Biochemist: The target is a bacterial ABM domain-containing protein.

Target sequence: MPENLTVIAHLRAKPGQETALRDALTALVEPTLREPGCIAYDLHVAVDEAGSFHFHEVWRGPDEHAANLQRPHLRAFLAQADDLLDGDIHVNLLRRLAPVT

Starting antibody Fv, numbered sequentially along each chain: VH: QVQLVQSGAEVKKPGASVKVSCRASGYLIMLALSSWVRQAPGQGLEWMGWIDALEGLTDYSQKLQGRVTMTTDTSTNTVYMELRTLQSDDTAVYYCARMPNGPSPFAPPFRRSVWGQGTTVTVSS VL: DVVMTQSPLSLPVTLGQPASISCRSSQSLLDDKGINYLNWFQQGPGQSPRRLIYKASNRSSGVPDRFSGSGSGTDFTLKISRVEAEDVGVYYCMQNFGSRFTFGGGTKVEIK

All structures and outcomes here are a model's predictions, plausible but unmeasured.

Round one makes heavy-chain G26L, L28F and F110L. Gly26 makes a backbone hydrogen bond with target Val91, Leu28 rests against target His65, Leu69, Val91 and Leu93, and Phe110 grazes target Asp88. Would this variant lose its grip?

Structural biologist: Yes, its predicted grip loosens greatly. The model cannot place it reliably, so no contacts identify a culprit.

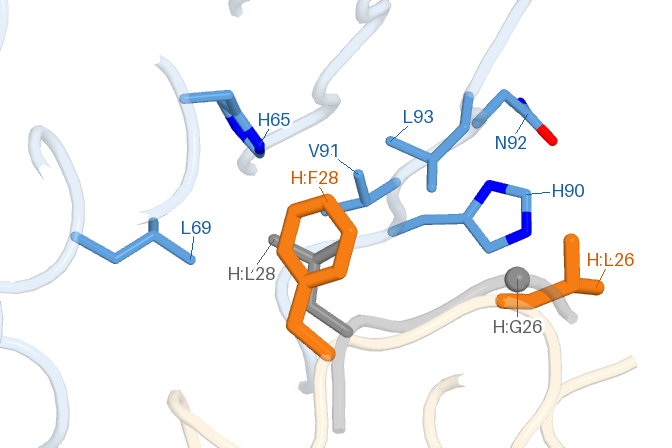
Heavy-chain L28F and G26L near target Leu69, Val91 and Leu93, with old side chains gray, new ones orange and target residues blue. In every panel, a dashed line is a polar contact in that particular model; the text counts only contacts that most of the models share.

Biochemist: Next are heavy-chain L28Y, at that same patch, and A107H, where alanine brushes target Asp82. Would ordering this give me a better binder?

Structural biologist: No, a much worse one is predicted. Tyr28 misses target Val91, His107 finds no steady partner, and heavy-chain Leu31 shifts from target Leu78 to Leu69. A hydroxyl may sit poorly on this largely hydrophobic surface.

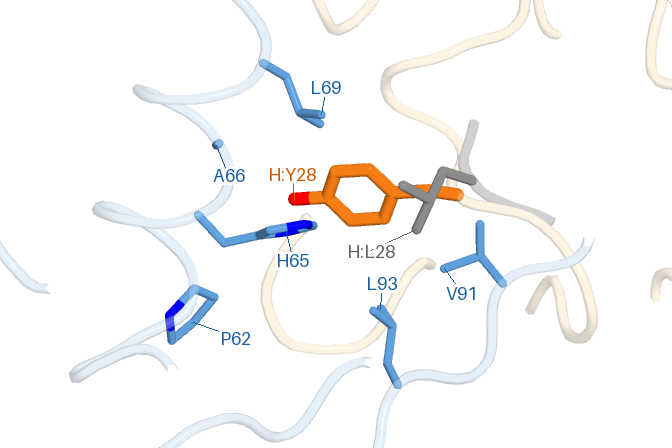
Heavy-chain L28Y with target His65, Leu69, Val91 and Leu93.

Biochemist: In the heavy chain, Tyr27 skims target Ile89 and Val91, and Leu31 contacts target Leu78. Is Y27A with L31D predicted to be the better binder?

Structural biologist: No, predicted far worse, with no dependable pose. Putting a charge against leucine is probably costly, though losing the aromatic ring could contribute.

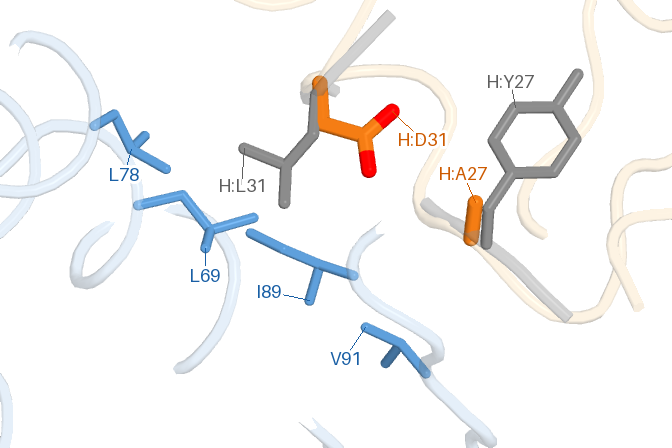
Heavy-chain L31D and Y27A laid onto the earlier pose, near target Leu78, Ile89 and Val91.

Biochemist: Heavy-chain A107H returns with P108K. The alanine brushes target Asp82, and the proline has no steady contact. Tighter or looser binding?

Structural biologist: Tighter, the model predicts, so this becomes the working design. His107 lies against target Asp82 and hydrogen-bonds to it, while Lys108 just reaches it. A donor and a positive charge plausibly suit that carboxylate, though their shares can't be separated.

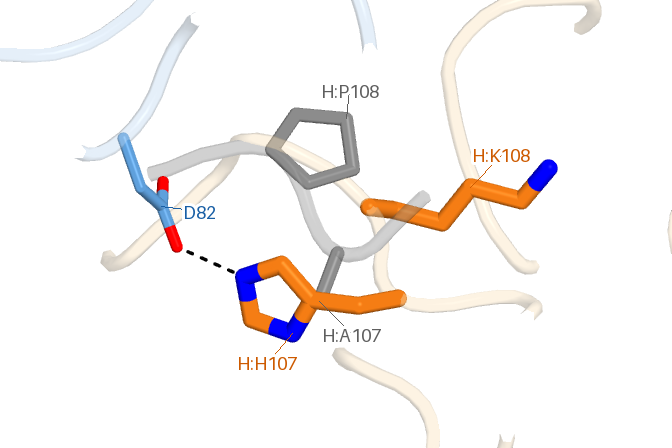
Heavy-chain P108K and A107H beside target Asp82.

Biochemist: Now heavy-chain L28V, R98I and R111Y. Leu28 covers its hydrophobic patch, Arg98 forms a salt bridge with target Asp88, and Arg111 makes a backbone hydrogen bond to Asp88 while lying near target Lys14. How does affinity change?

Structural biologist: The model suggests it probably falls. Val28 keeps target Val91 and Leu93 but loses His65 and Leu69. Ile98 gives up the salt bridge, although heavy-chain Arg112 forms one instead, and Tyr111 keeps the backbone bond. Valine seems too short to span the patch.

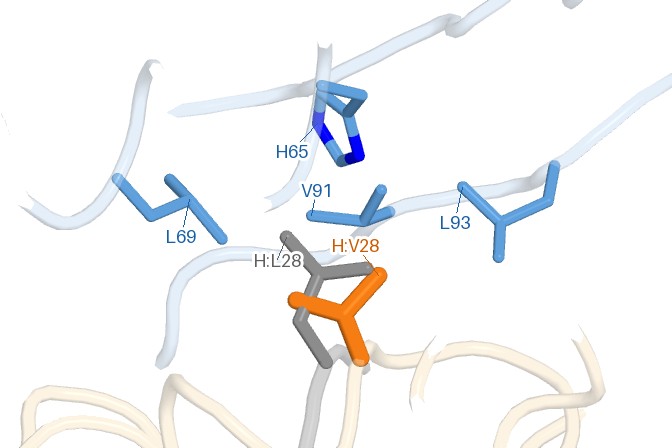
Heavy-chain L28V with target His65, Leu69, Val91 and Leu93.

Biochemist: Heavy-chain Met30 leans on target Leu69 and Gln70, Pro109 grazes target Ala81, Asp82 and Asp88, and Arg111 bonds to Asp88. What's the binding verdict on M30Q, P109D and R111E?

Structural biologist: Indifferent, with no real change predicted, so the working design stays. Gln30 keeps target Leu69, and Asp109 skims Asp82. Glu111 meets target Gly87 and trades a like-charge neighbor, Lys14, for another, Asp86. Its backbone bond survives, which may explain the tolerance.

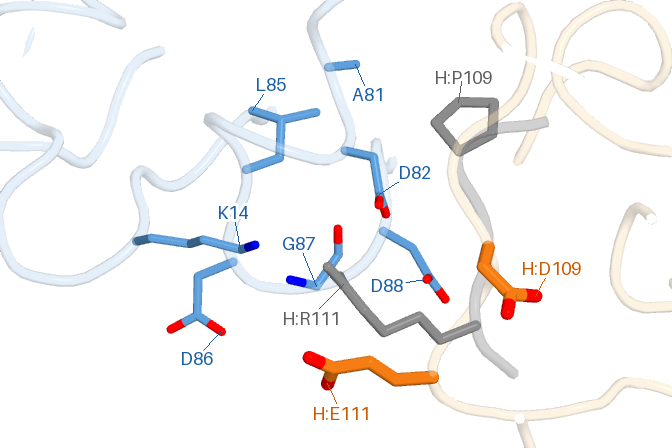
Heavy-chain R111E and P109D near target Lys14, Asp82, Asp86, Gly87 and Asp88.

Biochemist: Take heavy-chain L54E, P109Q and F110L. Leu54 touches target Leu69 and Gln70 and makes a backbone bond to Arg75. Pro109 makes only glancing contacts, and Phe110 now rests on target Asp88. Would the grip weaken?

Structural biologist: Yes, sharply, in the prediction. Glu54 gains a salt bridge with target Arg75 and a backbone bond to Gln70, and Gln109 bonds to the backbone of target Asp82. But Glu54 leaves Leu69 and Leu110 hardly reaches Asp88, so lost packing may outweigh the polar gains.

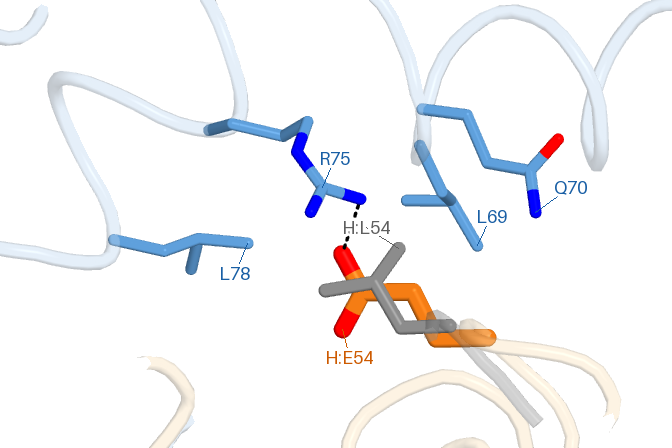
Heavy-chain L54E with target Leu69, Gln70 and Arg75.

Biochemist: Heavy-chain L28Y, P109N and F110W replace the leucine on the hydrophobic patch, the lightly touching proline and the ring on target Asp88. Would ordering these get me a better binder?

Structural biologist: No, a far worse one is expected. Tyr28 keeps leucine's partners, Asn109 brushes target Asp82, and Trp110 spreads over target Leu85, Gly87, Asp88 and Ile89. Heavy-chain Arg111 loses its backbone bond, however, perhaps displaced by the tryptophan. The hydroxyl at 28 is also suspect again.

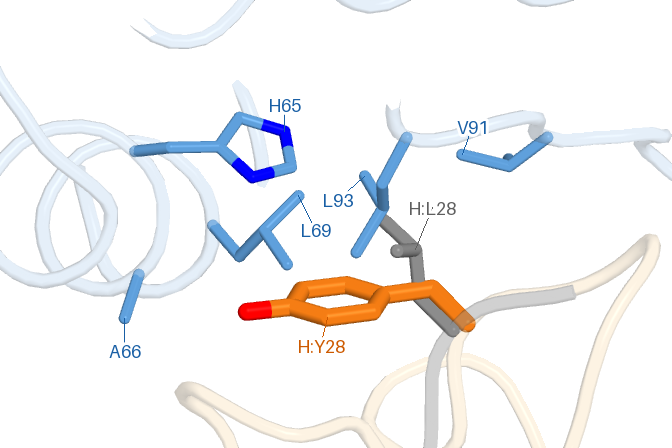
Heavy-chain L28Y with target His65, Ala66, Leu69, Val91 and Leu93.

Biochemist: Heavy-chain Glu55 forms a salt bridge with target Arg75, while Phe106 has no steady contact in the working design. Is E55D with F106Y predicted to bind better?

Structural biologist: No, predicted much worse. Neither new residue holds on to the target. Aspartate keeps the charge but is one carbon shorter, probably too short to reach target Arg75.

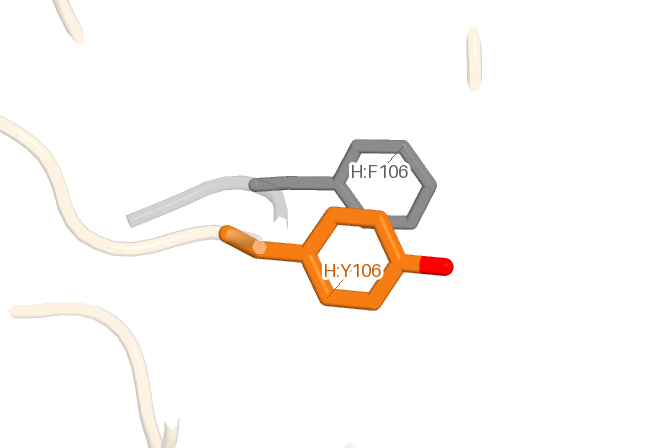
Heavy-chain F106Y, with no target residue close enough to draw.

Biochemist: Consider heavy-chain L28G, L31F and P109L. Leu28 spans its patch, Leu31 meets target Leu78, and Pro109 skims target Ala81, Asp82 and Asp88. Tighter or looser?

Structural biologist: Far looser by prediction, and the pose is uncertain. Glycine removes a central hydrophobic side chain, and phenylalanine may crowd position 31, but neither effect is isolated.

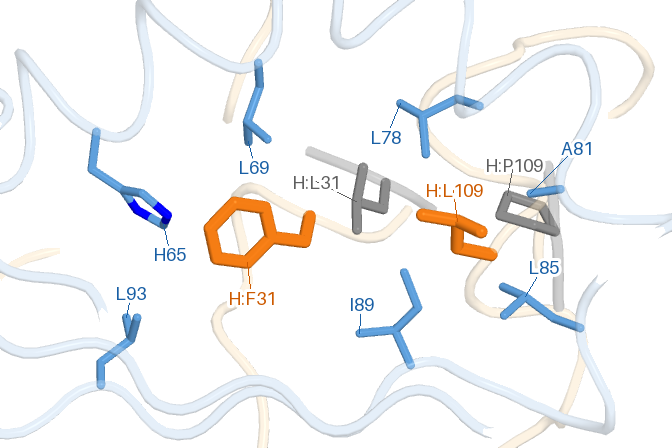
Heavy-chain L31F and P109L near target Leu69, Leu78, Ala81 and Ile89.

Biochemist: Next come heavy-chain G26R, L28F and F110N. Gly26 bonds to target Val91 through the backbone, Leu28 sits on its patch, and Phe110 lies on target Asp88. What happens to affinity?

Structural biologist: It probably rises, the model says, and all three mutations join the working design. Arg26 keeps the backbone bond and adds a hydrogen bond to target Asn92. Phe28 extends the patch to target Ala66. Asn110 contacts target Asp88 and Ile89 and bonds to the Ile89 backbone. Heavy-chain Leu31 and Pro109 also reach Ile89, and Arg111 leaves target Lys14 for a salt bridge with Asp82.

Round one also had L28F, with leucines at 26 and 110, so the difference probably lies in polar side chains there that can bond along the target's strand edge.

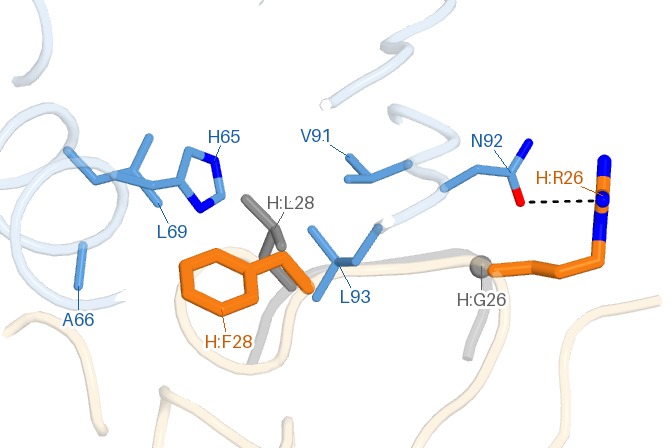
Heavy-chain L28F and G26R with target Ala66, Leu69, Val91, Asn92 and Leu93.

Biochemist: Heavy-chain Glu55, Arg98 and Arg111 now form salt bridges with target Arg75, Asp88 and Asp82, respectively. What's the verdict on E55R, R98K and R111H?

Structural biologist: Unfavorable, with much weaker binding predicted and no trustworthy pose. Arg55 would face another arginine, and the shorter replacements may hold the target's aspartates less well.

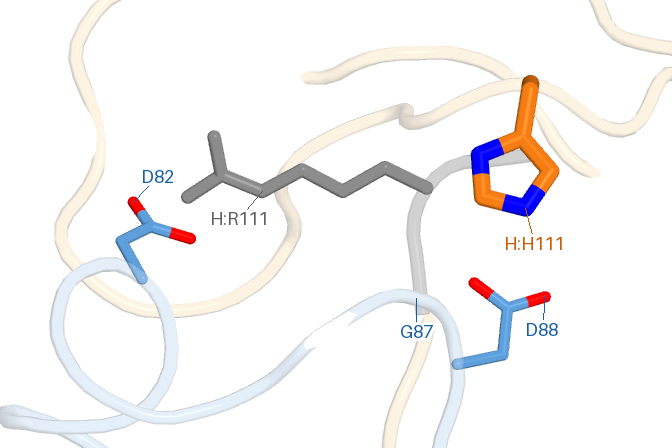
Heavy-chain R111H laid onto the earlier pose, near target Asp82, Gly87 and Asp88.

Biochemist: Heavy-chain L31V, R98V and R111N change those two arginines and the leucine now touching target Leu69, Leu78 and Ile89. Would this variant lose grip?

Structural biologist: Yes, it is predicted to lose a great deal, and it has no settled pose. Removing both charges while shortening a hydrophobic contact is a plausible cause.

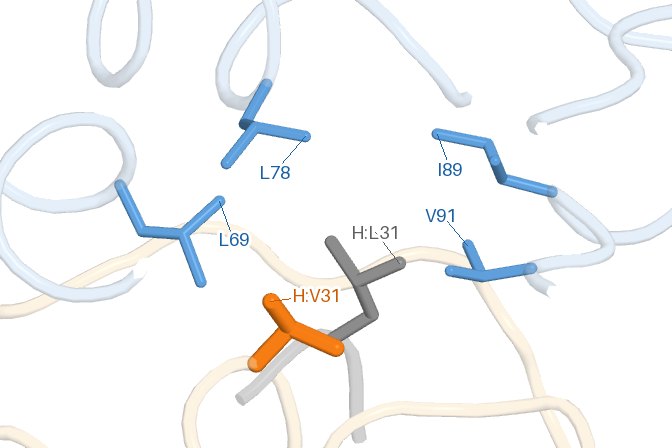
Heavy-chain L31V with target Leu69, Leu78 and Ile89.

Biochemist: Heavy-chain Phe28 covers the extended patch, Arg111 holds target Asp82 and Asp88, and Arg112 lies against Asp88. Would ordering F28Y, R111P and R112M give me a better binder?

Structural biologist: No, the prediction is far worse, without a reliable pose. Tyrosine at 28 again accompanies a loss, though never alone, and proline lacks both arginine's charge and a backbone NH.

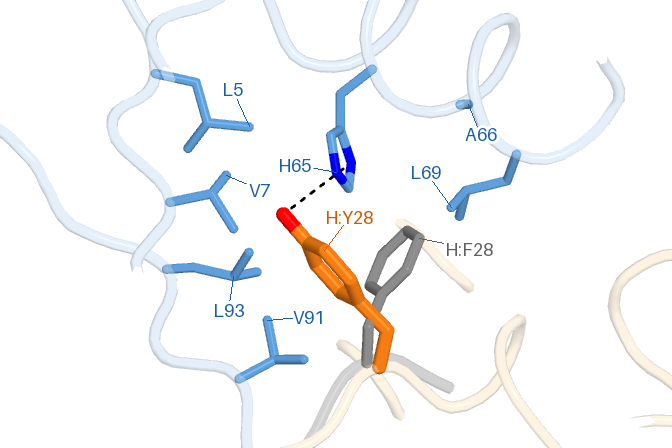
Heavy-chain F28Y near target His65, Leu69, Val91 and Leu93.

Biochemist: What about heavy-chain L31F, N110P and R111Y? Leu31 sits among target Leu69, Leu78 and Ile89, Asn110 bonds to Ile89, and Arg111 holds the target's Asp82 and Asp88. Is this predicted to be the better binder?

Structural biologist: No, predicted much worse. Phe31 swaps target Ile89 for Leu74, Pro110 moves to target Leu85 and Gly87, and Tyr111 rests on Asp88 and Ile89 without the salt bridge. Heavy-chain Arg112 picks up the backbone bond to Asp88, but Tyr27 loses one with target Val91. The interface appears to slip out of register.

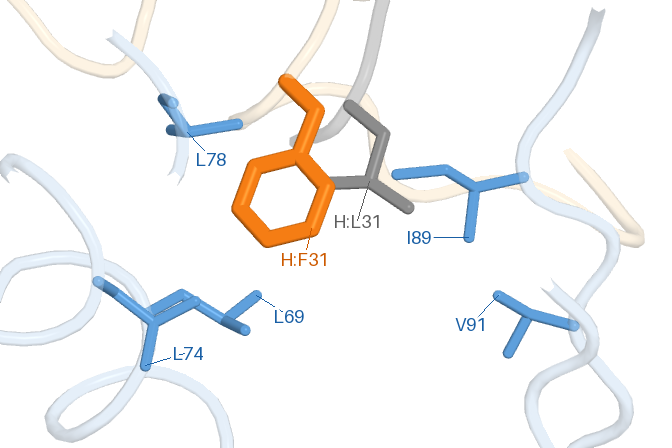
Heavy-chain L31F with target Leu69, Leu74, Leu78 and Ile89.

Biochemist: Neither heavy-chain Phe106 nor light-chain Gly98 steadily touches the target. Tighter or looser after F106Y and G98K?

Structural biologist: Neither, really, in the prediction, so the working design stands. Both remain out of steady contact, though heavy-chain His107 regains a bond to target Asp82 that had lapsed. This tolerance suggests E55D caused the loss in round nine.

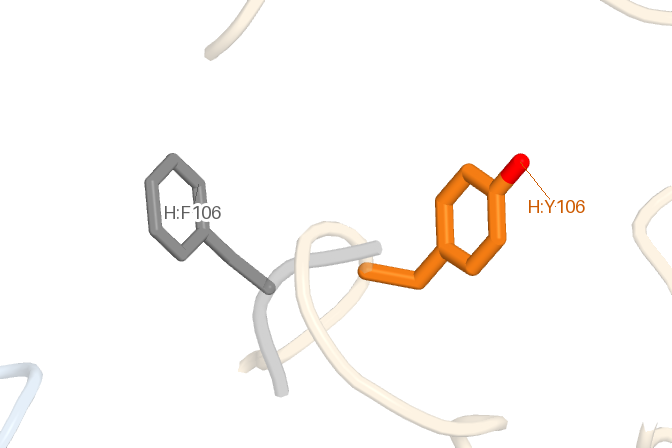
Heavy-chain F106Y, with no target residue near enough to show.

Biochemist: Which design is best overall?

Structural biologist: The round-eleven design, carrying heavy-chain G26R, L28F, A107H, P108K and F110N. It is predicted to bind far better than the starting antibody, with a confidently modelled interface.

Its sequence: VH: QVQLVQSGAEVKKPGASVKVSCRASRYFIMLALSSWVRQAPGQGLEWMGWIDALEGLTDYSQKLQGRVTMTTDTSTNTVYMELRTLQSDDTAVYYCARMPNGPSPFHKPNRRSVWGQGTTVTVSS VL: DVVMTQSPLSLPVTLGQPASISCRSSQSLLDDKGINYLNWFQQGPGQSPRRLIYKASNRSSGVPDRFSGSGSGTDFTLKISRVEAEDVGVYYCMQNFGSRFTFGGGTKVEIK

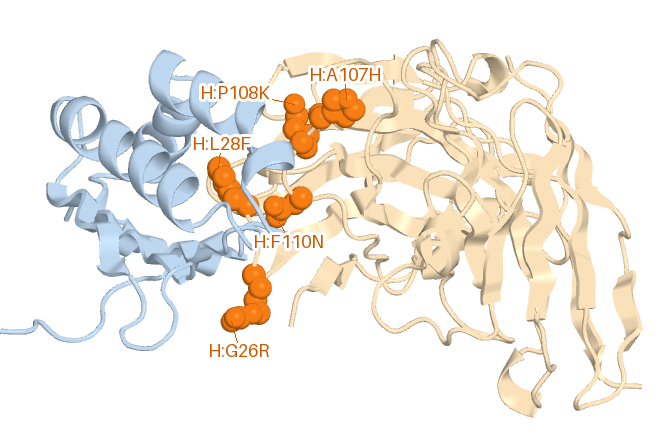
The whole final complex, target pale blue and binder pale orange, with side chains that differ from the start as orange spheres.

Biochemist: So what does this target want from a binder?

Structural biologist: The predictions favor a hydrophobic core from the heavy chain, with phenylalanine or leucine at 28 against target His65, Leu69, Val91 and Leu93, and leucines at 31 and 54 beside target Leu69. Along the target's strand, they favor backbone pairing with Val91, plus heavy-chain Arg26 and Asn110 bonding to target Asn92 and Ile89.

Around that core, they favor heavy-chain Glu55 reaching target Arg75, Arg98 and Arg111 meeting target Asp88 and Asp82, and His107 with Lys108 near that acidic region.

They disfavor tyrosine or small residues at heavy-chain 28, charge or altered size at 31, a shortened or reversed charge at 55, and leucine, tryptophan or proline at 110. Since the mutations came in groups, each of these single-position preferences is an inference.